# Mutating a minibinder against a bacterial HEAT repeat protein

The site on this bacterial HEAT repeat domain-containing protein poses a problem of mixed chemistry. Its largely helical surface sets tryptophans and isoleucines among arginines and lysines, so a partner has to cover greasy patches while accommodating positive charge right beside them. Our binder has 72 residues. All structures and effects on binding described here come from a prediction model, with no laboratory test behind them.

Target sequence: MRIWQCLFKGLDWDSRIEAHQLKIVQRTKKDIRLFQLWKKSPYIEVRIAAIYKLKNQEMLSRIAQTEHVDELRYEAVRKLTDKTLLAKIAIEDESDYIRHVAHRKYACRKGVNLWDASEMDADAEKVLSAIIERNAHLHFLATGQRADEEWW

Starting binder: MSFFLSFLFFPSDDEEERELTIEFLRELLEETDDPEAIRALRFLIEIYANPDLSPEEKRRYIREFYERVLAR

At the outset, the binder's first helix lies against target W4, and the following loop reaches target R33 and K40. Its second helix offers hydrophobic side chains to target W13, I17 and H20, and glutamates to target R16, R27 and R33. Each design mutates the running best, initially this starting binder.

Design 1. F24H changes a phenylalanine in the binder's second helix that rests against target R16, I17 and H20. The substitution is predicted to reduce affinity greatly. The model can no longer place the binder with confidence. Histidine keeps a flat ring but is smaller and more polar, which probably makes it a poor cover for the isoleucine and the nonpolar parts of its neighbors.

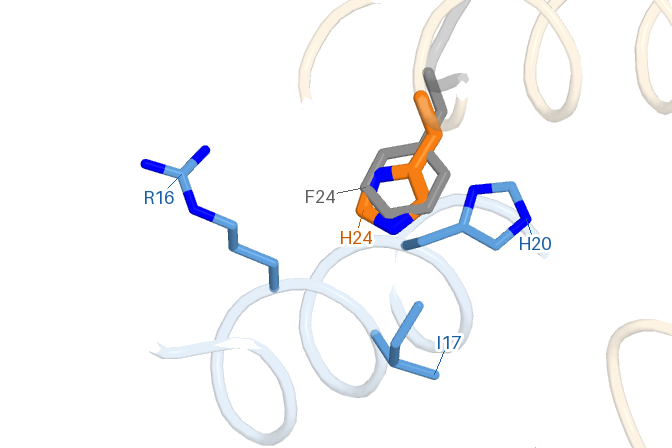
F24H beside target R16, I17 and H20, with the old side chain in gray, the new one in orange and target residues in blue. Throughout, dashed lines are the polar contacts of just the one model drawn; a bond that most other predictions lack is treated as absent in the text.

Design 2. F24H appears again, now with L8F, at a first-helix leucine that touches target W4. The pair probably leaves the binder holding the target far less tightly. Once more, no reliable pose emerges. F24H did as much alone, so we learn only that L8F does not rescue it.

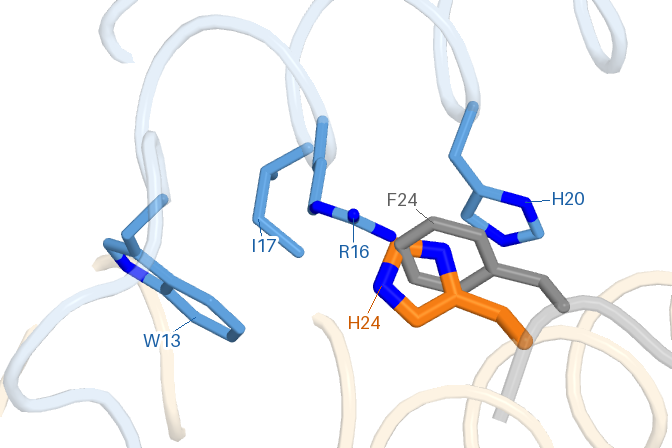
F24H with target W13, R16, I17 and H20.

Design 3. F4V shrinks a first-helix phenylalanine that only grazes target W4. The variant is predicted to perform much like the running best, and is not kept. Valine grazes the same tryptophan, while binder S12 loses its contact with target R33. In this pose, the ring at position 4 seems to contribute little.

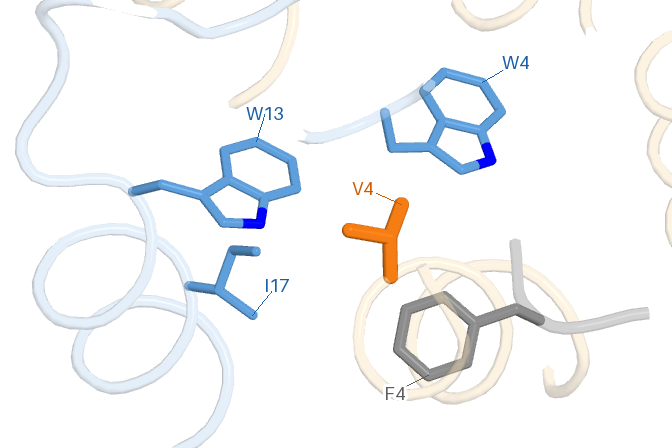
F4V near target W4, W13 and I17, with the old binder superposed on the new pose.

Design 4. L5F enlarges a first-helix leucine lying against target W4, and E17G removes a second-helix glutamate that touches target I24 and forms a salt bridge with target R33. In the modelled complex, this variant binds less favorably than the running best. F5 still meets the tryptophan, but G17 hardly reaches the arginine. The pose shifts: binder D14 takes over the bridge to R33, while binder E16 loses its bridge to target R27. Glycine lacks the charge and tends to destabilize helices, a plausible cause, though L5F may share the blame.

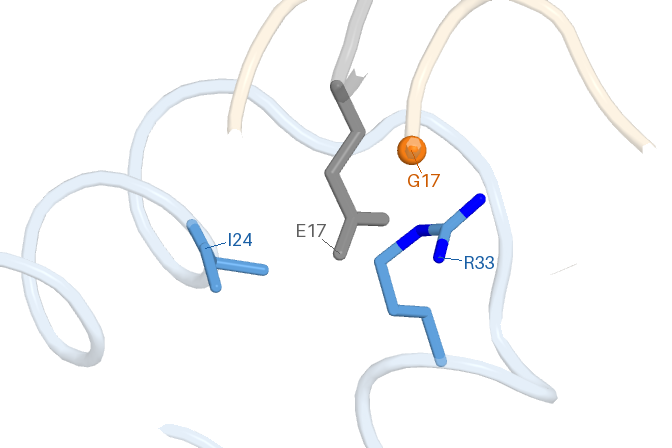
E17G beside target I24 and R33.

Design 5. F10L alters a loop residue whose ring lies against target K40 and whose backbone hydrogen-bonds to target R33. Predicted binding is better than that of the running best, and F10L is carried forward. Leucine keeps the backbone bond and gives up the lysine. The binder settles into a new position, with its F3 against target F8 and I17 and its F9 backbone also bonding to R33. The smaller side chain may help indirectly, by letting the first helix seat more closely.

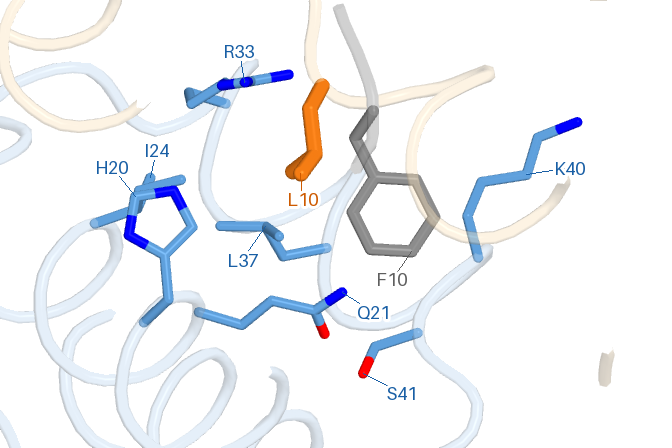
F10L among target H20, Q21, I24, R33, L37, K40 and S41.

Design 6. F9E replaces a first-helix phenylalanine that contacts target L37, K40 and S41, with backbone hydrogen bonds to target R33 and Q36. The substitution is expected to reduce affinity. Glutamate touches K40 and forms a salt bridge with it, but the other contacts disappear. An exposed charge pair apparently cannot repay the loss of a well-seated ring and its accompanying backbone bonds.

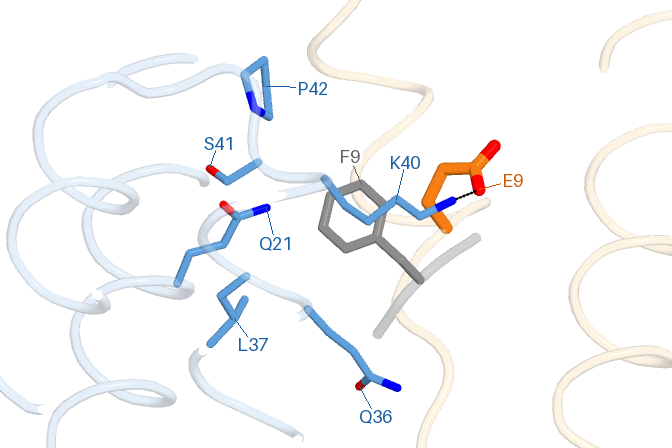
F9E with target Q21, Q36, L37, K40, S41 and P42.

Design 7. F3I changes the first-helix ring lying against target F8, W13 and I17, while T32Y enlarges a loop threonine that also touches W13. Together they probably weaken binding a great deal. I3 retains W13 and I17 but loses F8, and Y32 gains no new partner. Binder A40 also loses touch with target W4. Isoleucine may fill this aromatic patch less well than a flat ring, though the tyrosine could also be responsible.

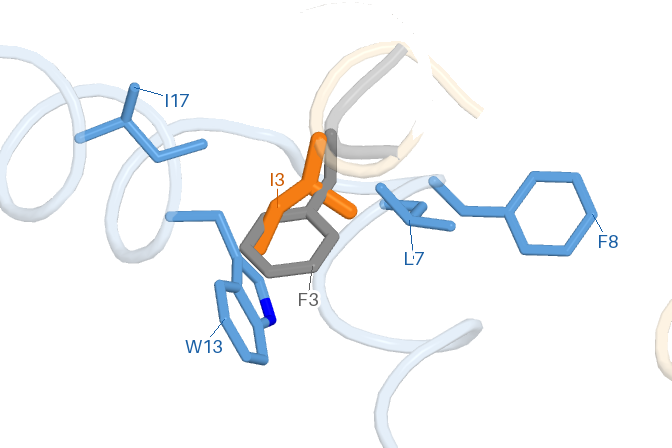
F3I beside target L7, F8, W13 and I17.

Design 8. F3L, at the same aromatic patch, is combined with F9E, which again removes the ring beside target L37, K40 and S41. The binder is predicted to underperform the running best by a wide margin. E9 now merely brushes K40, while L3 keeps the old partners and adds target W4. The drop exceeds that for F9E alone, suggesting that leucine carries its own cost, although its contacts do not show why.

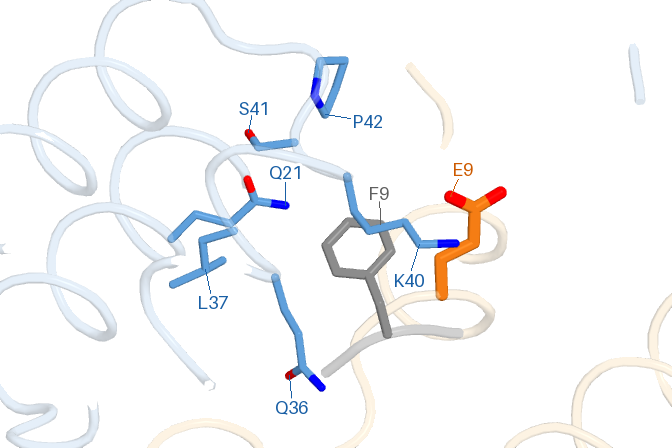
F9E near target Q21, Q36, L37, K40, S41 and P42.

Design 9. F9Y adds a hydroxyl to that same ring at position 9, and L70I reshapes a fourth-helix leucine touching target W4. In the computed complex, the variant binds far less favorably than the running best. I70 still reaches the tryptophan. Y9 keeps K40 and the backbone bond to R33, but loses target Q36, L37 and S41. As with glutamate, a polar tip may be unwelcome here, although the effect of L70I cannot be separated out.

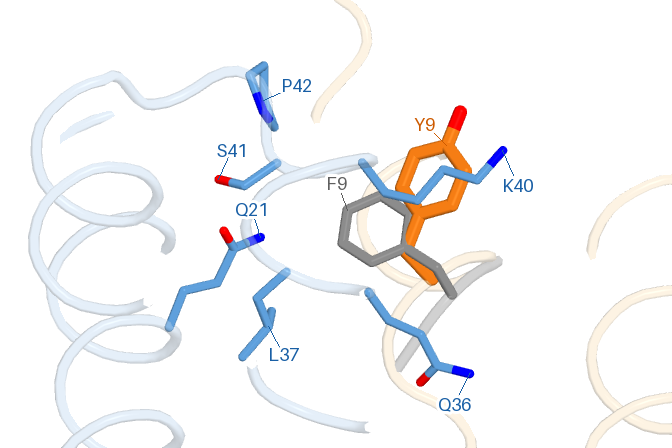
F9Y with target Q21, Q36, L37, K40, S41 and P42.

Design 10. S6Q lengthens a first-helix serine that scarcely reaches target I17, Q21, P42 and Y43, and L20M replaces a second-helix leucine now resting on target H20. Computed binding improves on the running best, and both mutations are kept. Q6 fits against I17, P42 and Y43 and hydrogen-bonds to Q21 and Y43. M20 lies along target K23, I24 and R27, and binder E27 gains a salt bridge to target R16. Glutamine seems to bridge a gap that serine could not, while flexible methionine suits the nonpolar stems of lysine and arginine. Either or both could account for the gain.

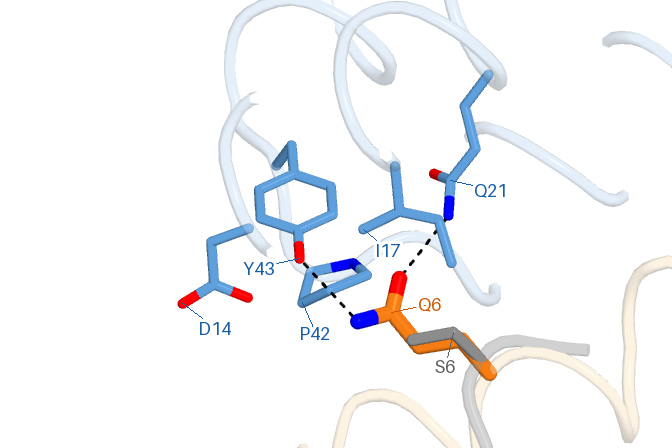
S6Q among target D14, I17, Q21, P42 and Y43.

Design 11. F3L replaces the ring now contacting target W13 and I17, and S12F enlarges a loop serine at the fringe of target R33. These substitutions are predicted to reduce affinity sharply. L3 keeps only I17, F12 remains marginal, and binder F9 loses contact with target Q21. Uncovering the tryptophan is a likely cost, consistent with the earlier changes at position 3.

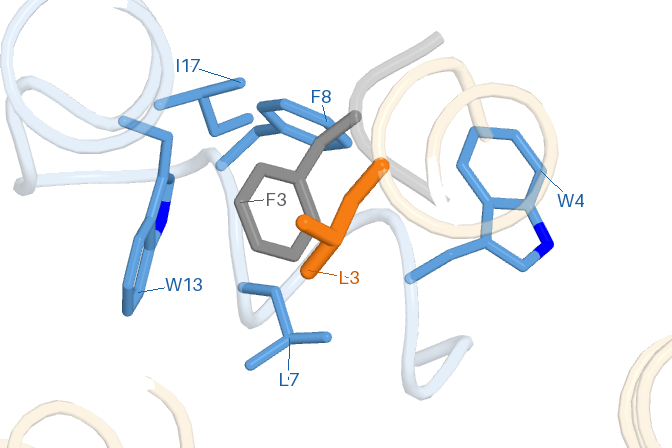
F3L beside target W4, L7, F8, W13 and I17.

Design 12. E15P in the second helix and Y61R in the fourth change residues with no consistent target contact. The binder probably holds the target about as tightly as before, so the running best stands. Neither new side chain engages the target. Proline is presumably tolerated because it falls at the start of its helix, where no backbone NH is needed for helical bonding.

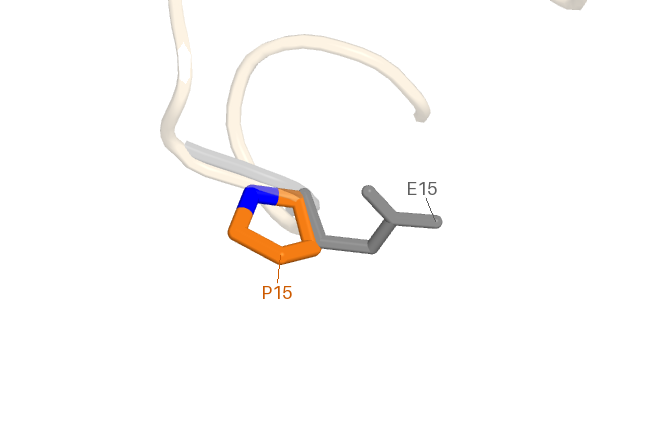
E15P, with no target residue close enough to be drawn.

Design 13. F3W enlarges the ring against target W13 and I17, while F9L replaces the one contacting target Q21, K40, S41 and P42. The design is predicted to fall far short of the running best. The pose shifts, with the tryptophan at position 3 leaving W13 for target Q21, P42 and Y43 while keeping I17. L9 makes no lasting contact, and binder Q6 loses its hydrogen bond to Q21. The larger ring may displace the helix, or leucine may fail to anchor it.

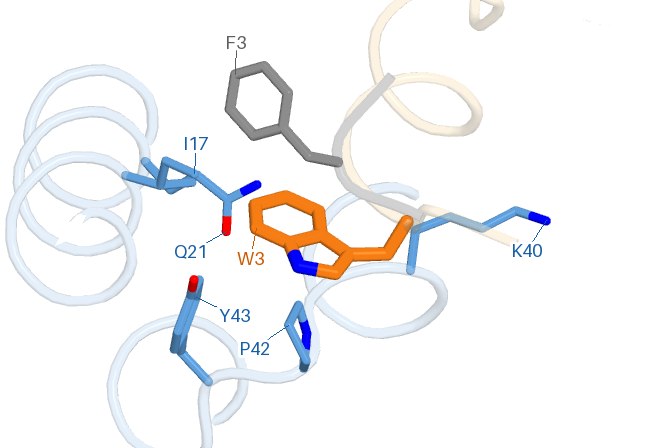
F3W with target I17, Q21, K40, P42 and Y43, the old binder superposed on the new pose.

Design 14. S12F and E15P now come together, replacing the serine that brushes target R33 and the glutamate with no regular partner. In the modelled complex, this variant binds more favorably than the running best, and both mutations are carried forward. Neither new side chain holds a target contact, but the loop's interactions change. Binder P11 meets target I24 and R33, and binder D13 forms a salt bridge with R33, while the backbone bonds from binder F9 and L10 are lost. The pair may favor a different loop shape. The result also points to F3L as the likelier liability in design 11.

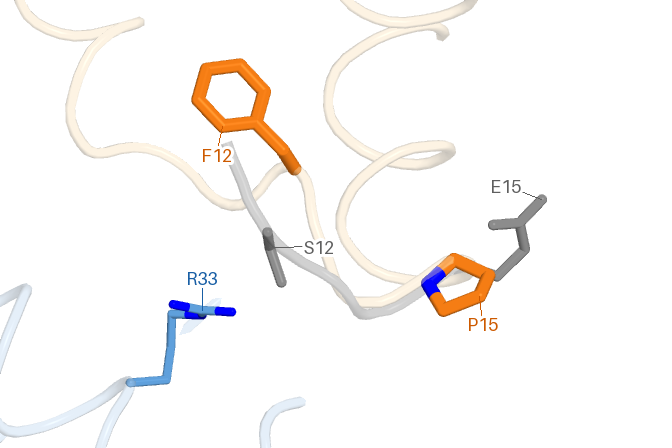
S12F and E15P near target R33.

Design 15. F3L replaces the ring that here touches target W4, W13 and I17, and R63F changes a fourth-helix arginine without a stable target contact. Predicted binding is much worse than that of the running best. L3 touches only target F8, and F63 finds no partner. The pose moves, bringing binder F12 onto target K30 and R33 but breaking the P11 contacts and the bond from binder Q6 to target Q21. Phenylalanine 3 again looks like an anchor, though R63F could affect the binder's own fold.

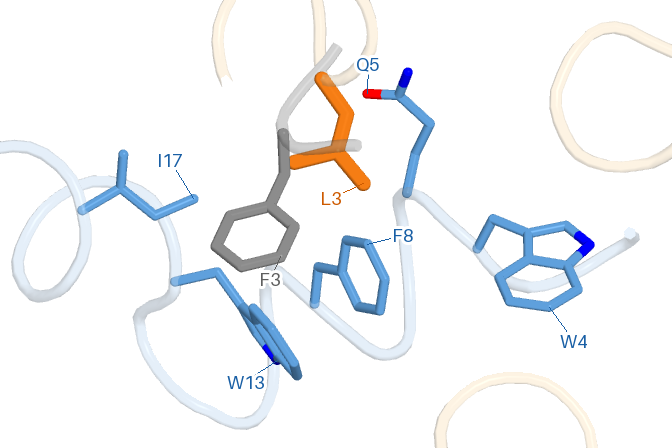
F3L among target W4, Q5, F8, W13 and I17.

Design 16. M20Y changes the methionine along target K23, I24 and R27, and F24V shrinks the ring against target R16, I17 and H20. The substitutions are expected to reduce affinity severely. The model finds no trustworthy placement for the binder. Valine, like histidine, may cover this patch inadequately, but a rigid tyrosine at position 20 could also interfere.

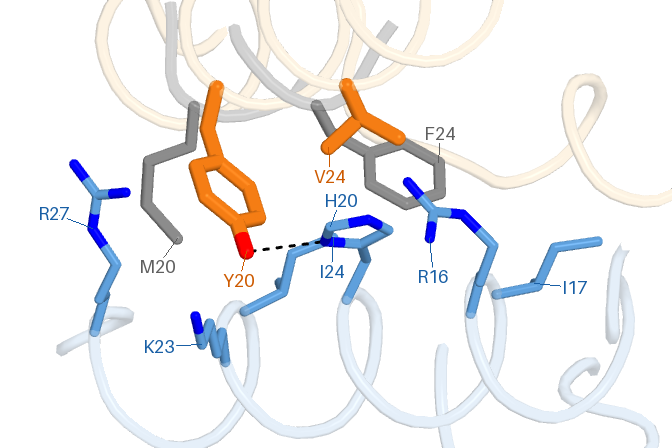
M20Y and F24V with target R16, I17, H20, K23, I24 and R27.

The best overall is design 14, carrying S6Q, F10L, S12F, E15P and L20M. It has a confidently modelled interface and is predicted to bind far better than the starting binder.

Final binder: MSFFLQFLFLPFDDPEEREMTIEFLRELLEETDDPEAIRALRFLIEIYANPDLSPEEKRRYIREFYERVLAR

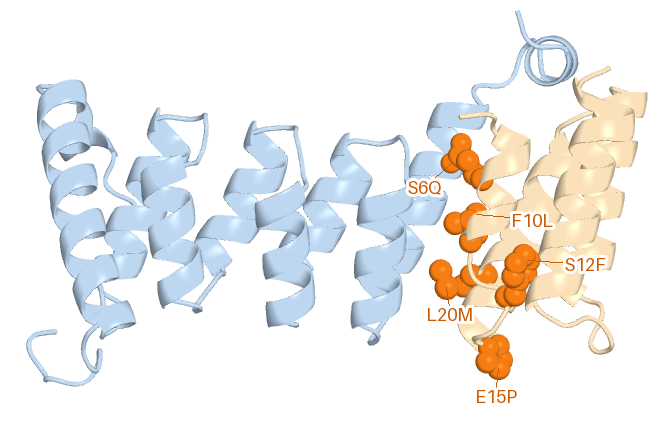
The final complex, with the target in pale blue, the binder in pale orange and side chains that differ from the start as orange spheres.

For this target, the predictions favor phenylalanines at three binder positions: 24 against target R16, I17 and H20; 3 against target W4, W13 and I17; and 9 against target Q21, L37, K40 and S41. The evidence is most direct for 24 and 9, since position 3 never changed alone. Around these anchors, they favor leucine over phenylalanine at 10 and, as a pair, a long hydrogen-bonding glutamine at 6 with a flexible methionine at 20. Phenylalanine at 12 with proline at 15 appears to help through the loop.

Acidic binder residues complement the basic surroundings in the final model: D13 and E17 pair with target R33, D14 with K30, E16 with R27, and E27 and E31 with R16. The predictions argue against trading an anchoring ring for such a salt bridge, against making those rings smaller, larger or more polar, and, more tentatively, against glycine at 17.